Researcher: How does a small helical binder grip a surface where greasy methionine, leucine and valine lie among charged side chains and glutamines? The target is an RNA-binding protein, or possibly one domain of it, from a Candidatus Diapherotrites archaeon.

The target sequence is MCKVLVGKIVAIDGEFAIVDFRIAQKKAINKIANARLNDFVMVKGNLILEVLEKRQGKEMIEAQLQLARTEKKAKKKA

The starting binder, an 81-residue miniprotein, is SPEEEEEDEELRELFFRALKKLLKEADPKDRRLVFIIFFAIMNGNSFSEIAALLEQFEKRTKSEQLKKRIRALLKAIRAAQ

Modeller: It has to cover the hydrocarbon while leaving polar groups a partner or access to water. Every structure and binding effect here is inferred by computation, not observed. The binder starts with its helix 2 against the target's helical stretch from E59 to E71, also reaching V4 and V6 on a strand. Each trial is compared with the parent, the best design up to that point.

Researcher: R31H, F35L and F38W, all in binder helix 2: keep or toss?

Modeller: Toss; predicted binding worsens. In the parent, R31 forms a salt bridge with target E59, F35 lies against E59 and M60, and F38 also covers M60. The variant has no reliable placement. Weakening the charge pair while reshaping the cover over M60 may be too much, but the swaps can't be judged separately.

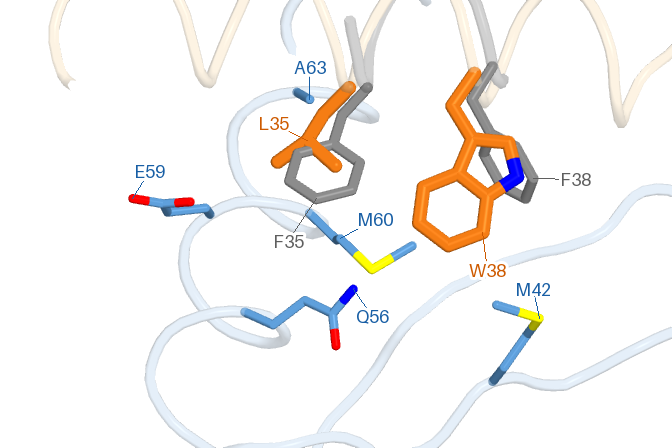
F35L and F38W beside target Q56, E59 and M60, with old side chains gray, new ones orange and target residues blue. In every panel, a dashed line is a polar contact in that particular model; the text goes by what most predictions agree on, which may be fewer bonds.

Researcher: How does F35Y alone bind compared with the parent?

Modeller: More tightly, by prediction, so it becomes the parent. The ring still rests on target E59 and M60, and its new hydroxyl hydrogen-bonds to Q56. Tyrosine probably suits this border between greasy and polar surface. Binder R32 also gains a hydrogen bond to target Q66, while R31 comes near the target's similarly charged R55.

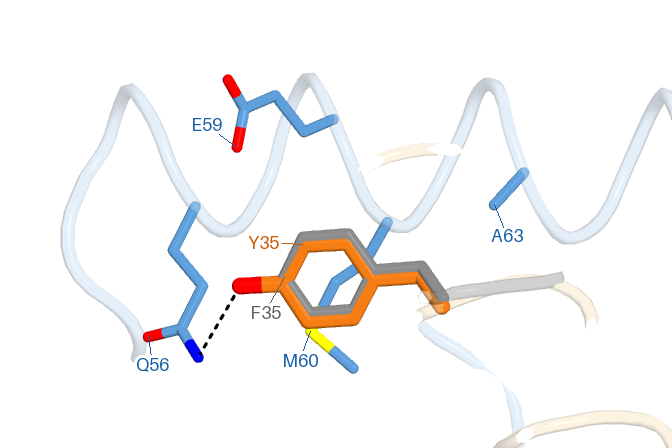
F35Y with target Q56, E59, M60 and A63.

Researcher: Classify Y35M, F39Y and R60Q: enhancing, neutral or detrimental?

Modeller: Strongly detrimental to computed affinity, with no dependable pose. Methionine gives up the ring and hydroxyl at 35. Binder F39 sits among target V6, M60, A63 and Q64, where an added hydroxyl might be buried unpaired. R60, in binder helix 3, only grazes target Q66, so I suspect the helix 2 swaps more.

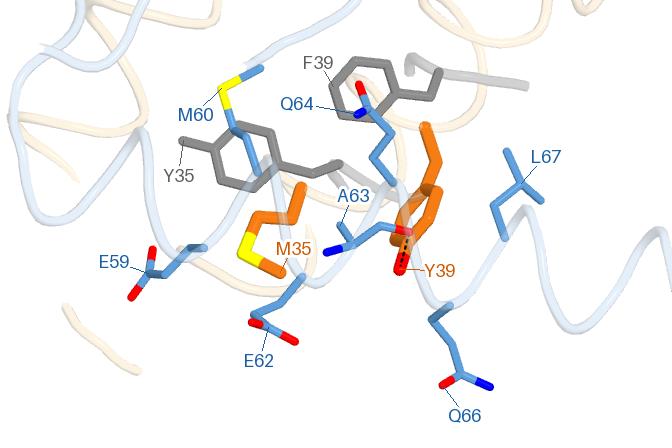
F39Y and Y35M with target E59, M60, A63, Q64 and L67.

Researcher: Is binding gained or reduced with F39A, M42K and F57M?

Modeller: Sharply reduced in the prediction, and the binder finds no settled position. Alanine would leave the patch around target M60 and A63 uncovered, and lysine puts a charge where binder M42 meets target V4. F57, in helix 3, has no lasting target contact but may support the fold. Any of these could contribute.

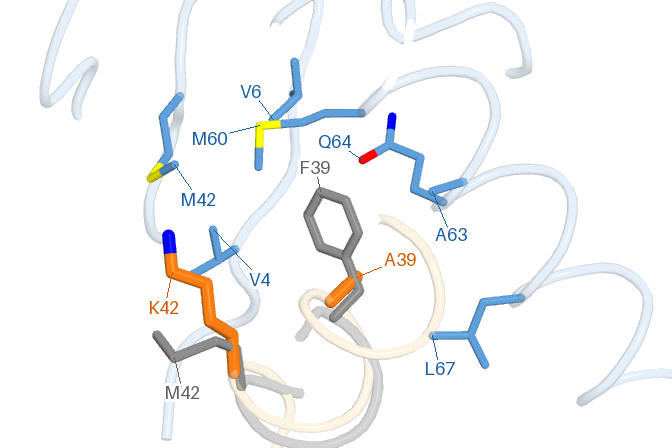
F39A and M42K laid onto the earlier design's pose, with target V4, V6, M60 and A63.

Researcher: Would R31T, L33N and R60K leave the binder binding any differently?

Modeller: Yes, more strongly in the model, and all three carry forward. T31 gives up the salt bridge to target E59 but escapes the nearby R55. Binder R32 takes over that bridge and leans on E62, releasing Q66. N33, in helix 2, now brushes target Q66, and K60 grazes it as arginine did. The rearranged charges may help, though no swap is isolated.

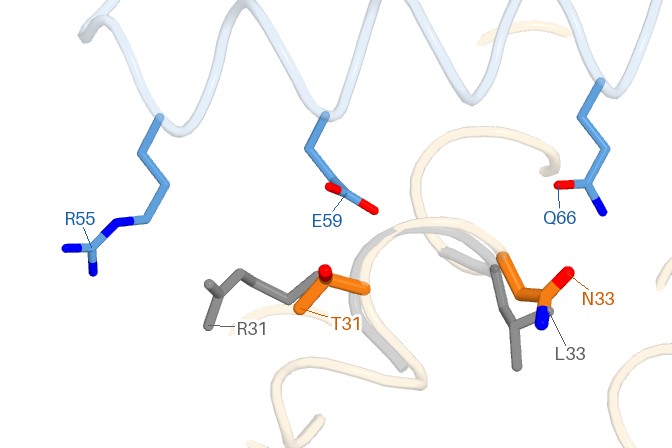
R31T and L33N with target R55, E59 and Q66.

Researcher: Are T31R, F39L and N45L bad news for binding?

Modeller: No, good news: predicted binding rises, making this the parent. R31 recovers its bridge to target E59, despite R55, and binder R32 returns to Q66. L39 keeps target M60, A63 and Q64 but no longer reaches V4 or V6. L45, in the loop after helix 2, trades a hydrogen bond to target E71 for light contact with E71 and L67. Binder Y35 now lies against Q56, and N43 against V4. With losses alongside gains, the contacts don't fully explain the improvement.

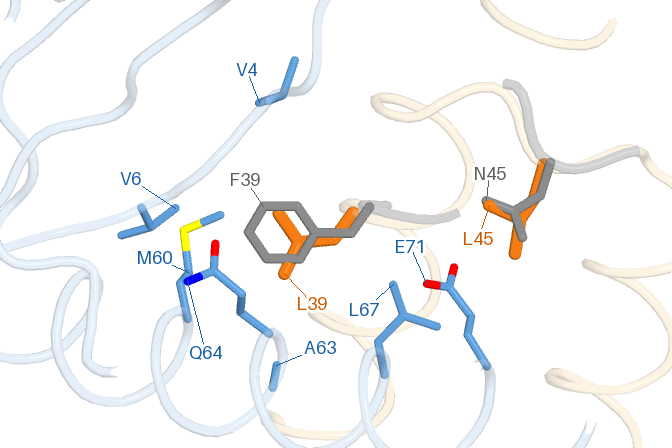
F39L and N45L with target V6, M60, A63, Q64, L67 and E71.

Researcher: P28D, Y35D and L53V: keep or toss?

Modeller: Toss; modelled binding is far worse. D35 still touches target M60, but it loses Q56 and sets a negative charge beside E59. Binder R31 loses its bridge to E59, although R32 picks one up. Position 28, in helix 2, stays clear of the target, and V53, in helix 3, settles against target T70. Repulsion and the missing ring at 35 are the likeliest causes.

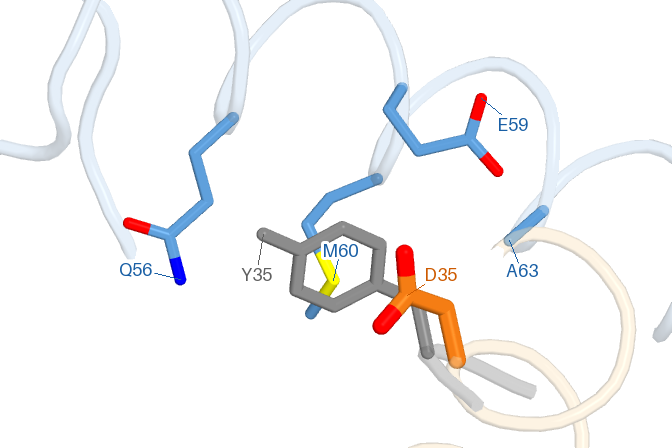
Y35D with target Q56, E59, M60 and A63.

Researcher: Describe how the N33F, L39N and L53M variant binds relative to the parent.

Modeller: It is expected to bind much more weakly, and its placement is uncertain. Asparagine is close to leucine in size, but at 39 it would press a polar amide onto target M60 and A63. That may be costly, though the other swaps also alter light contacts, with target Q66 at position 33 and with L67 and T70 at 53.

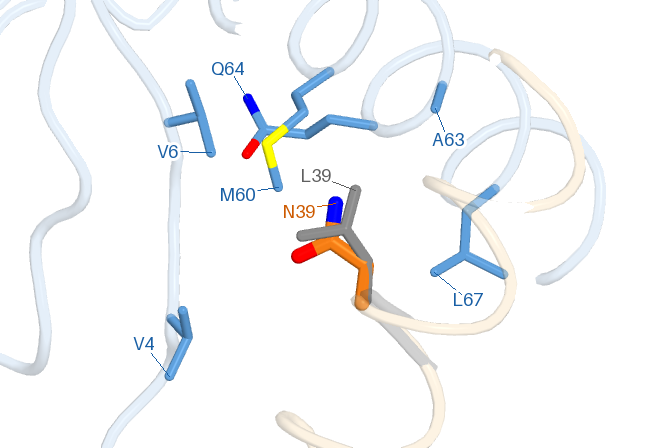
L39N laid onto the earlier design's pose, with target M60, A63 and Q64.

Researcher: Are R31V, Y35K and I36V enhancing, neutral or detrimental?

Modeller: Heavily detrimental, as computed. V31 loses target E59, and binder R32 lets go of Q66. K35 still lies along target E59 and M60 and hydrogen-bonds to the backbone of Q56. V36, in helix 2, keeps target A63 and Q66 and adds L67. Plenty of contact survives, so the lost charge pair and ring may matter more than simply touching the same residues.

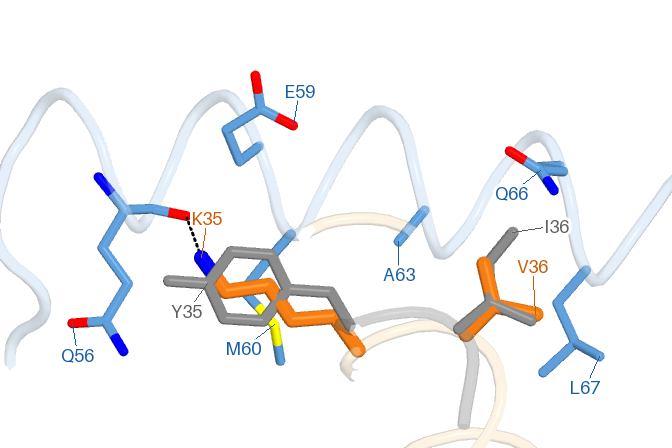
Y35K and I36V with target Q56, E59, M60, A63, Q66 and L67.

Researcher: Does Y35R by itself gain or reduce binding?

Modeller: It greatly reduces predicted binding, leaving no credible pose. Arginine could in principle pair with target E59, but it replaces a rigid ring spanning Q56, E59 and M60 with a flexible, charged chain. This swap stands alone, and with the earlier variants it suggests that position 35 needs an aromatic face.

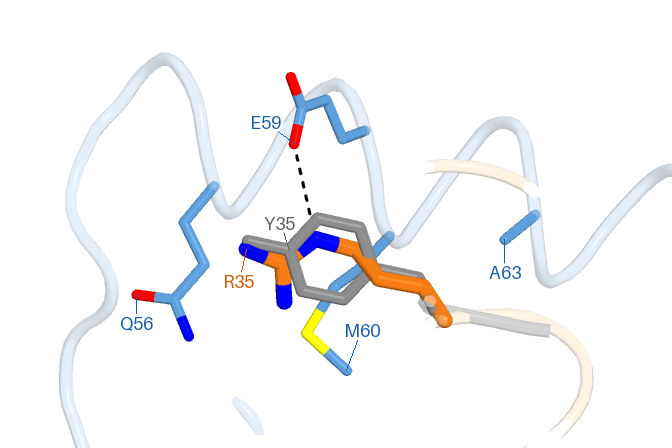
Y35R with target Q56, E59, M60 and A63.

Researcher: Would P28M, R32T and Y35M change how the binder binds?

Modeller: Yes, it is predicted to bind far more weakly, with no clear placement. Threonine is probably too short to copy binder R32, which runs along target E62 and A63 to hydrogen-bond with Q66. Methionine again removes the ring over target M60, while P28 has no steady contact to lose. The blame can't be divided.

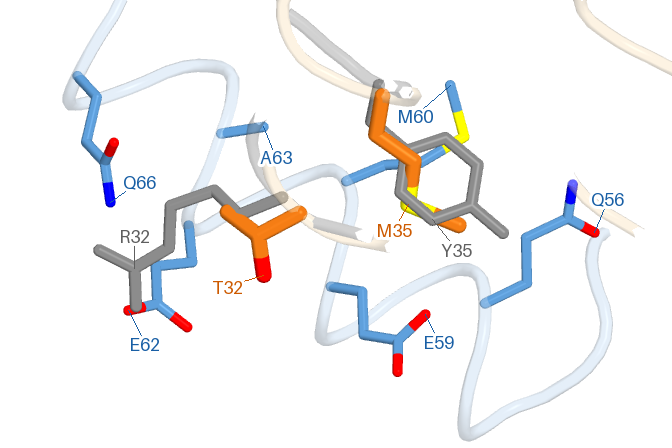
Y35M and R32T with target Q56, E59, M60, E62, A63 and Q66.

Researcher: Do I36A, I50V and I77V spell trouble for binding?

Modeller: Yes, modelled binding suffers. Isoleucine at 36 rests on target A63 and Q66, whereas alanine only skims them and L67. Binder F38 loses target M60, and N33 replaces R32 as Q66's hydrogen-bond partner. The valines, in helices 3 and 4, stay off the target. An underfilled interface is plausible, but so is looser packing within the binder.

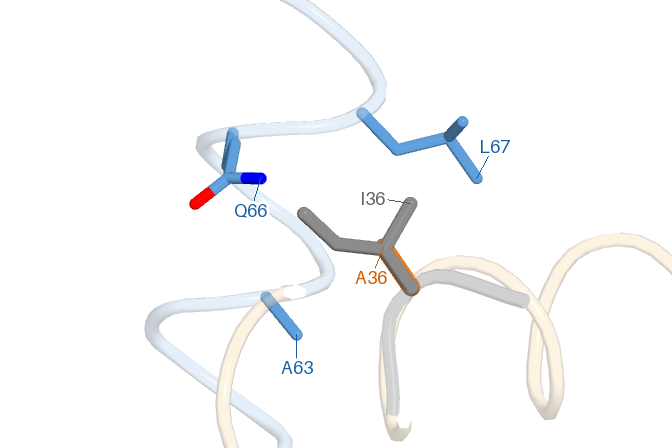
I36A with target A63, Q66 and L67.

Researcher: I36T, L66I and K75R: keep or toss?

Modeller: Keep; predicted binding improves, and this is the new parent. T36 gives up target A63 but hydrogen-bonds to Q66 and sits against L67, as might suit a side chain with both a hydroxyl and a methyl. Binder N33 also bonds to Q66, and A40 meets L67. The other two swaps are in helix 4, without steady target contact, so T36 is the likely contributor, though unproven.

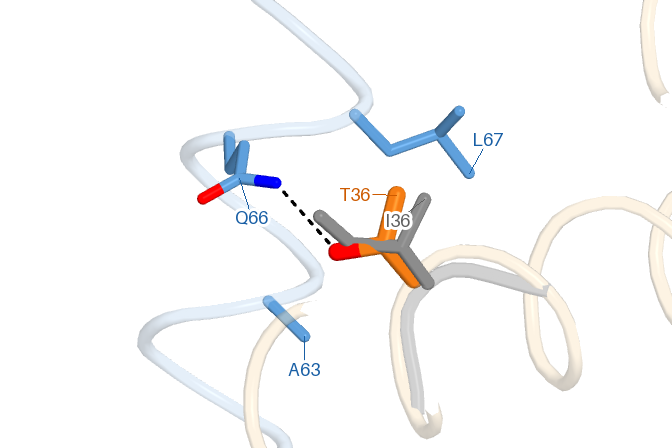
I36T with target A63, Q66 and L67.

Researcher: How does the L14R, T36A and E58D variant compare with the parent?

Modeller: Its computed binding is weaker. A36 loses the hydrogen bond to target Q66 and keeps only glancing contact there and with A63 and L67. Binder F38 also slips off the target's M42. R14 in helix 1 and D58 in helix 3 don't engage the target. Alanine at 36 again accompanies a decline, although again with other swaps.

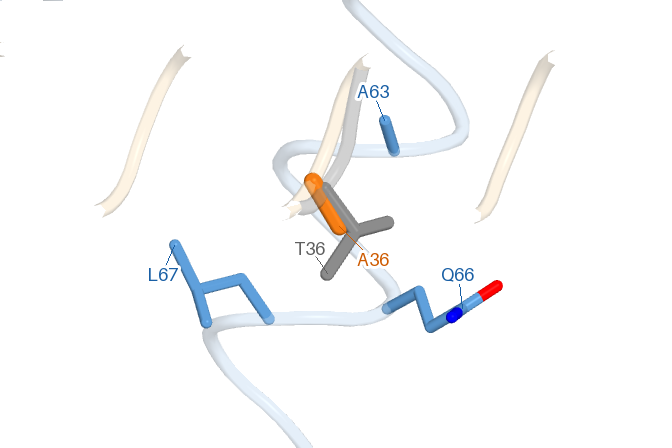
T36A with target A63, Q66 and L67.

Researcher: How would you classify E7R, I37V and E49M?

Modeller: Neutral for predicted affinity, so the parent stays. Positions 7 in helix 1 and 37 in helix 2 have no steady target contact before or after. M49, in helix 3, newly brushes target T70 and A74. Binder R32 loses its bond to Q66 and F38 its contact with target M42, with little net effect.

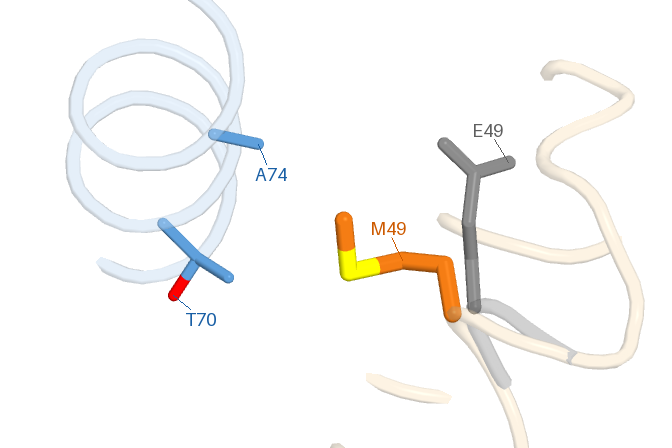
E49M with target T70 and A74.

Researcher: Is binding gained or reduced with P28S?

Modeller: Neither; it is essentially unchanged in the model, and the swap isn't retained. In this parent, proline just grazes target E59, and serine does the same. Binder R32 again loses its hydrogen bond to Q66, which suggests that bond is dispensable here.

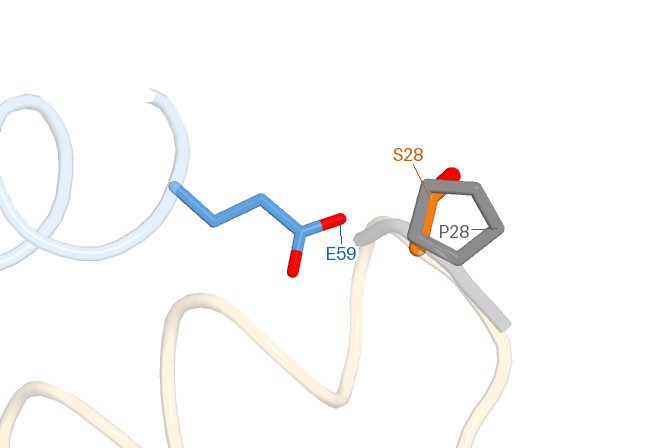
P28S with target E59.

Researcher: Would R31K, N33L and L45P make any difference?

Modeller: Yes, expected binding is far weaker, and no trustworthy pose emerges. Lysine keeps the charge at 31 but may not match arginine's fit to target E59. Leucine at 33 can't hydrogen-bond to Q66, and proline constrains the loop where binder L45 rests on target E71. Earlier parents manage with leucine at 33 or without arginine at 31, so the proline or the combination may be responsible.

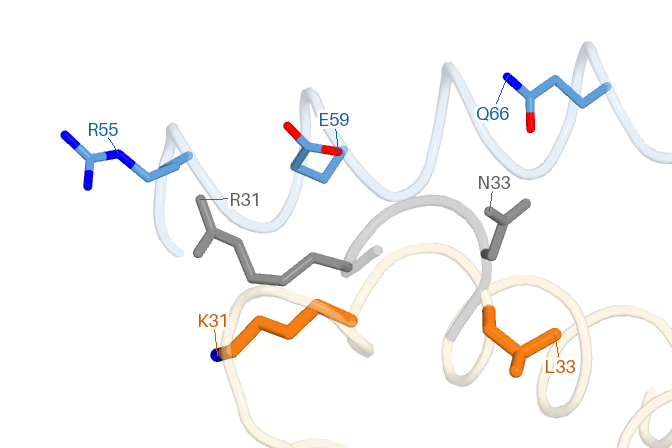
R31K and N33L with target R55, E59 and Q66.

Researcher: Which design comes out best overall?

Modeller: The one carrying L33N, F35Y, I36T, F39L, N45L, R60K, L66I and K75R, with its original R31 restored. Its predicted binding is far better than the starting design's, and its modelled interface is confident.

Its sequence is SPEEEEEDEELRELFFRALKKLLKEADPKDRRNVYTIFLAIMNGLSFSEIAALLEQFEKKTKSEQIKKRIRALLRAIRAAQ

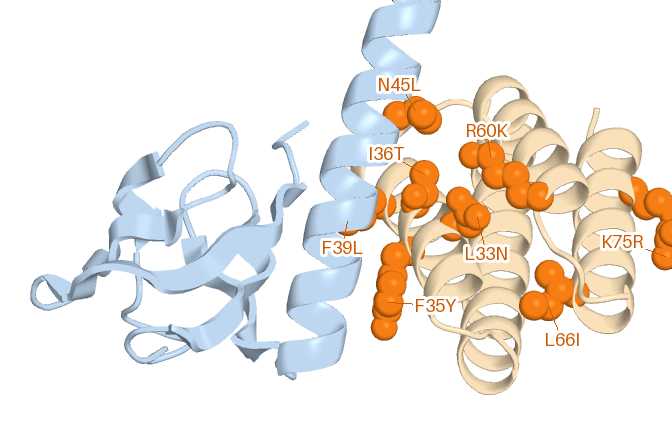
The final complex, with the target pale blue, the binder pale orange and side chains that differ from the start as orange spheres.

Researcher: What does this target want from a binder?

Modeller: The predictions favor a helix with a hydrophobic middle and polar edges. The clearest preference is tyrosine at binder position 35, lying across target Q56, E59 and M60. Beside it, they favor F38 over target M42 and M60, and leucine or phenylalanine at 39 over M60, A63 and Q64. Binder A40 covers target L67, while binder M42 and N43 meet target V4, with N43 bonding to its backbone.

At the edges, they favor an arginine at 31 or 32 paired with target E59, and small polar groups, N33 and T36, for target Q66. Binder L45 and L53 extend the contact to target E71 and T70. Most of these preferences come from combined swaps or unchanged residues, so they are less certain than the one at 35.

The predictions argue against losing the ring at 35, especially for a charged side chain. More tentatively, avoid alanine at 36, tiny or polar residues at 39, a charge at 42 and proline at 45.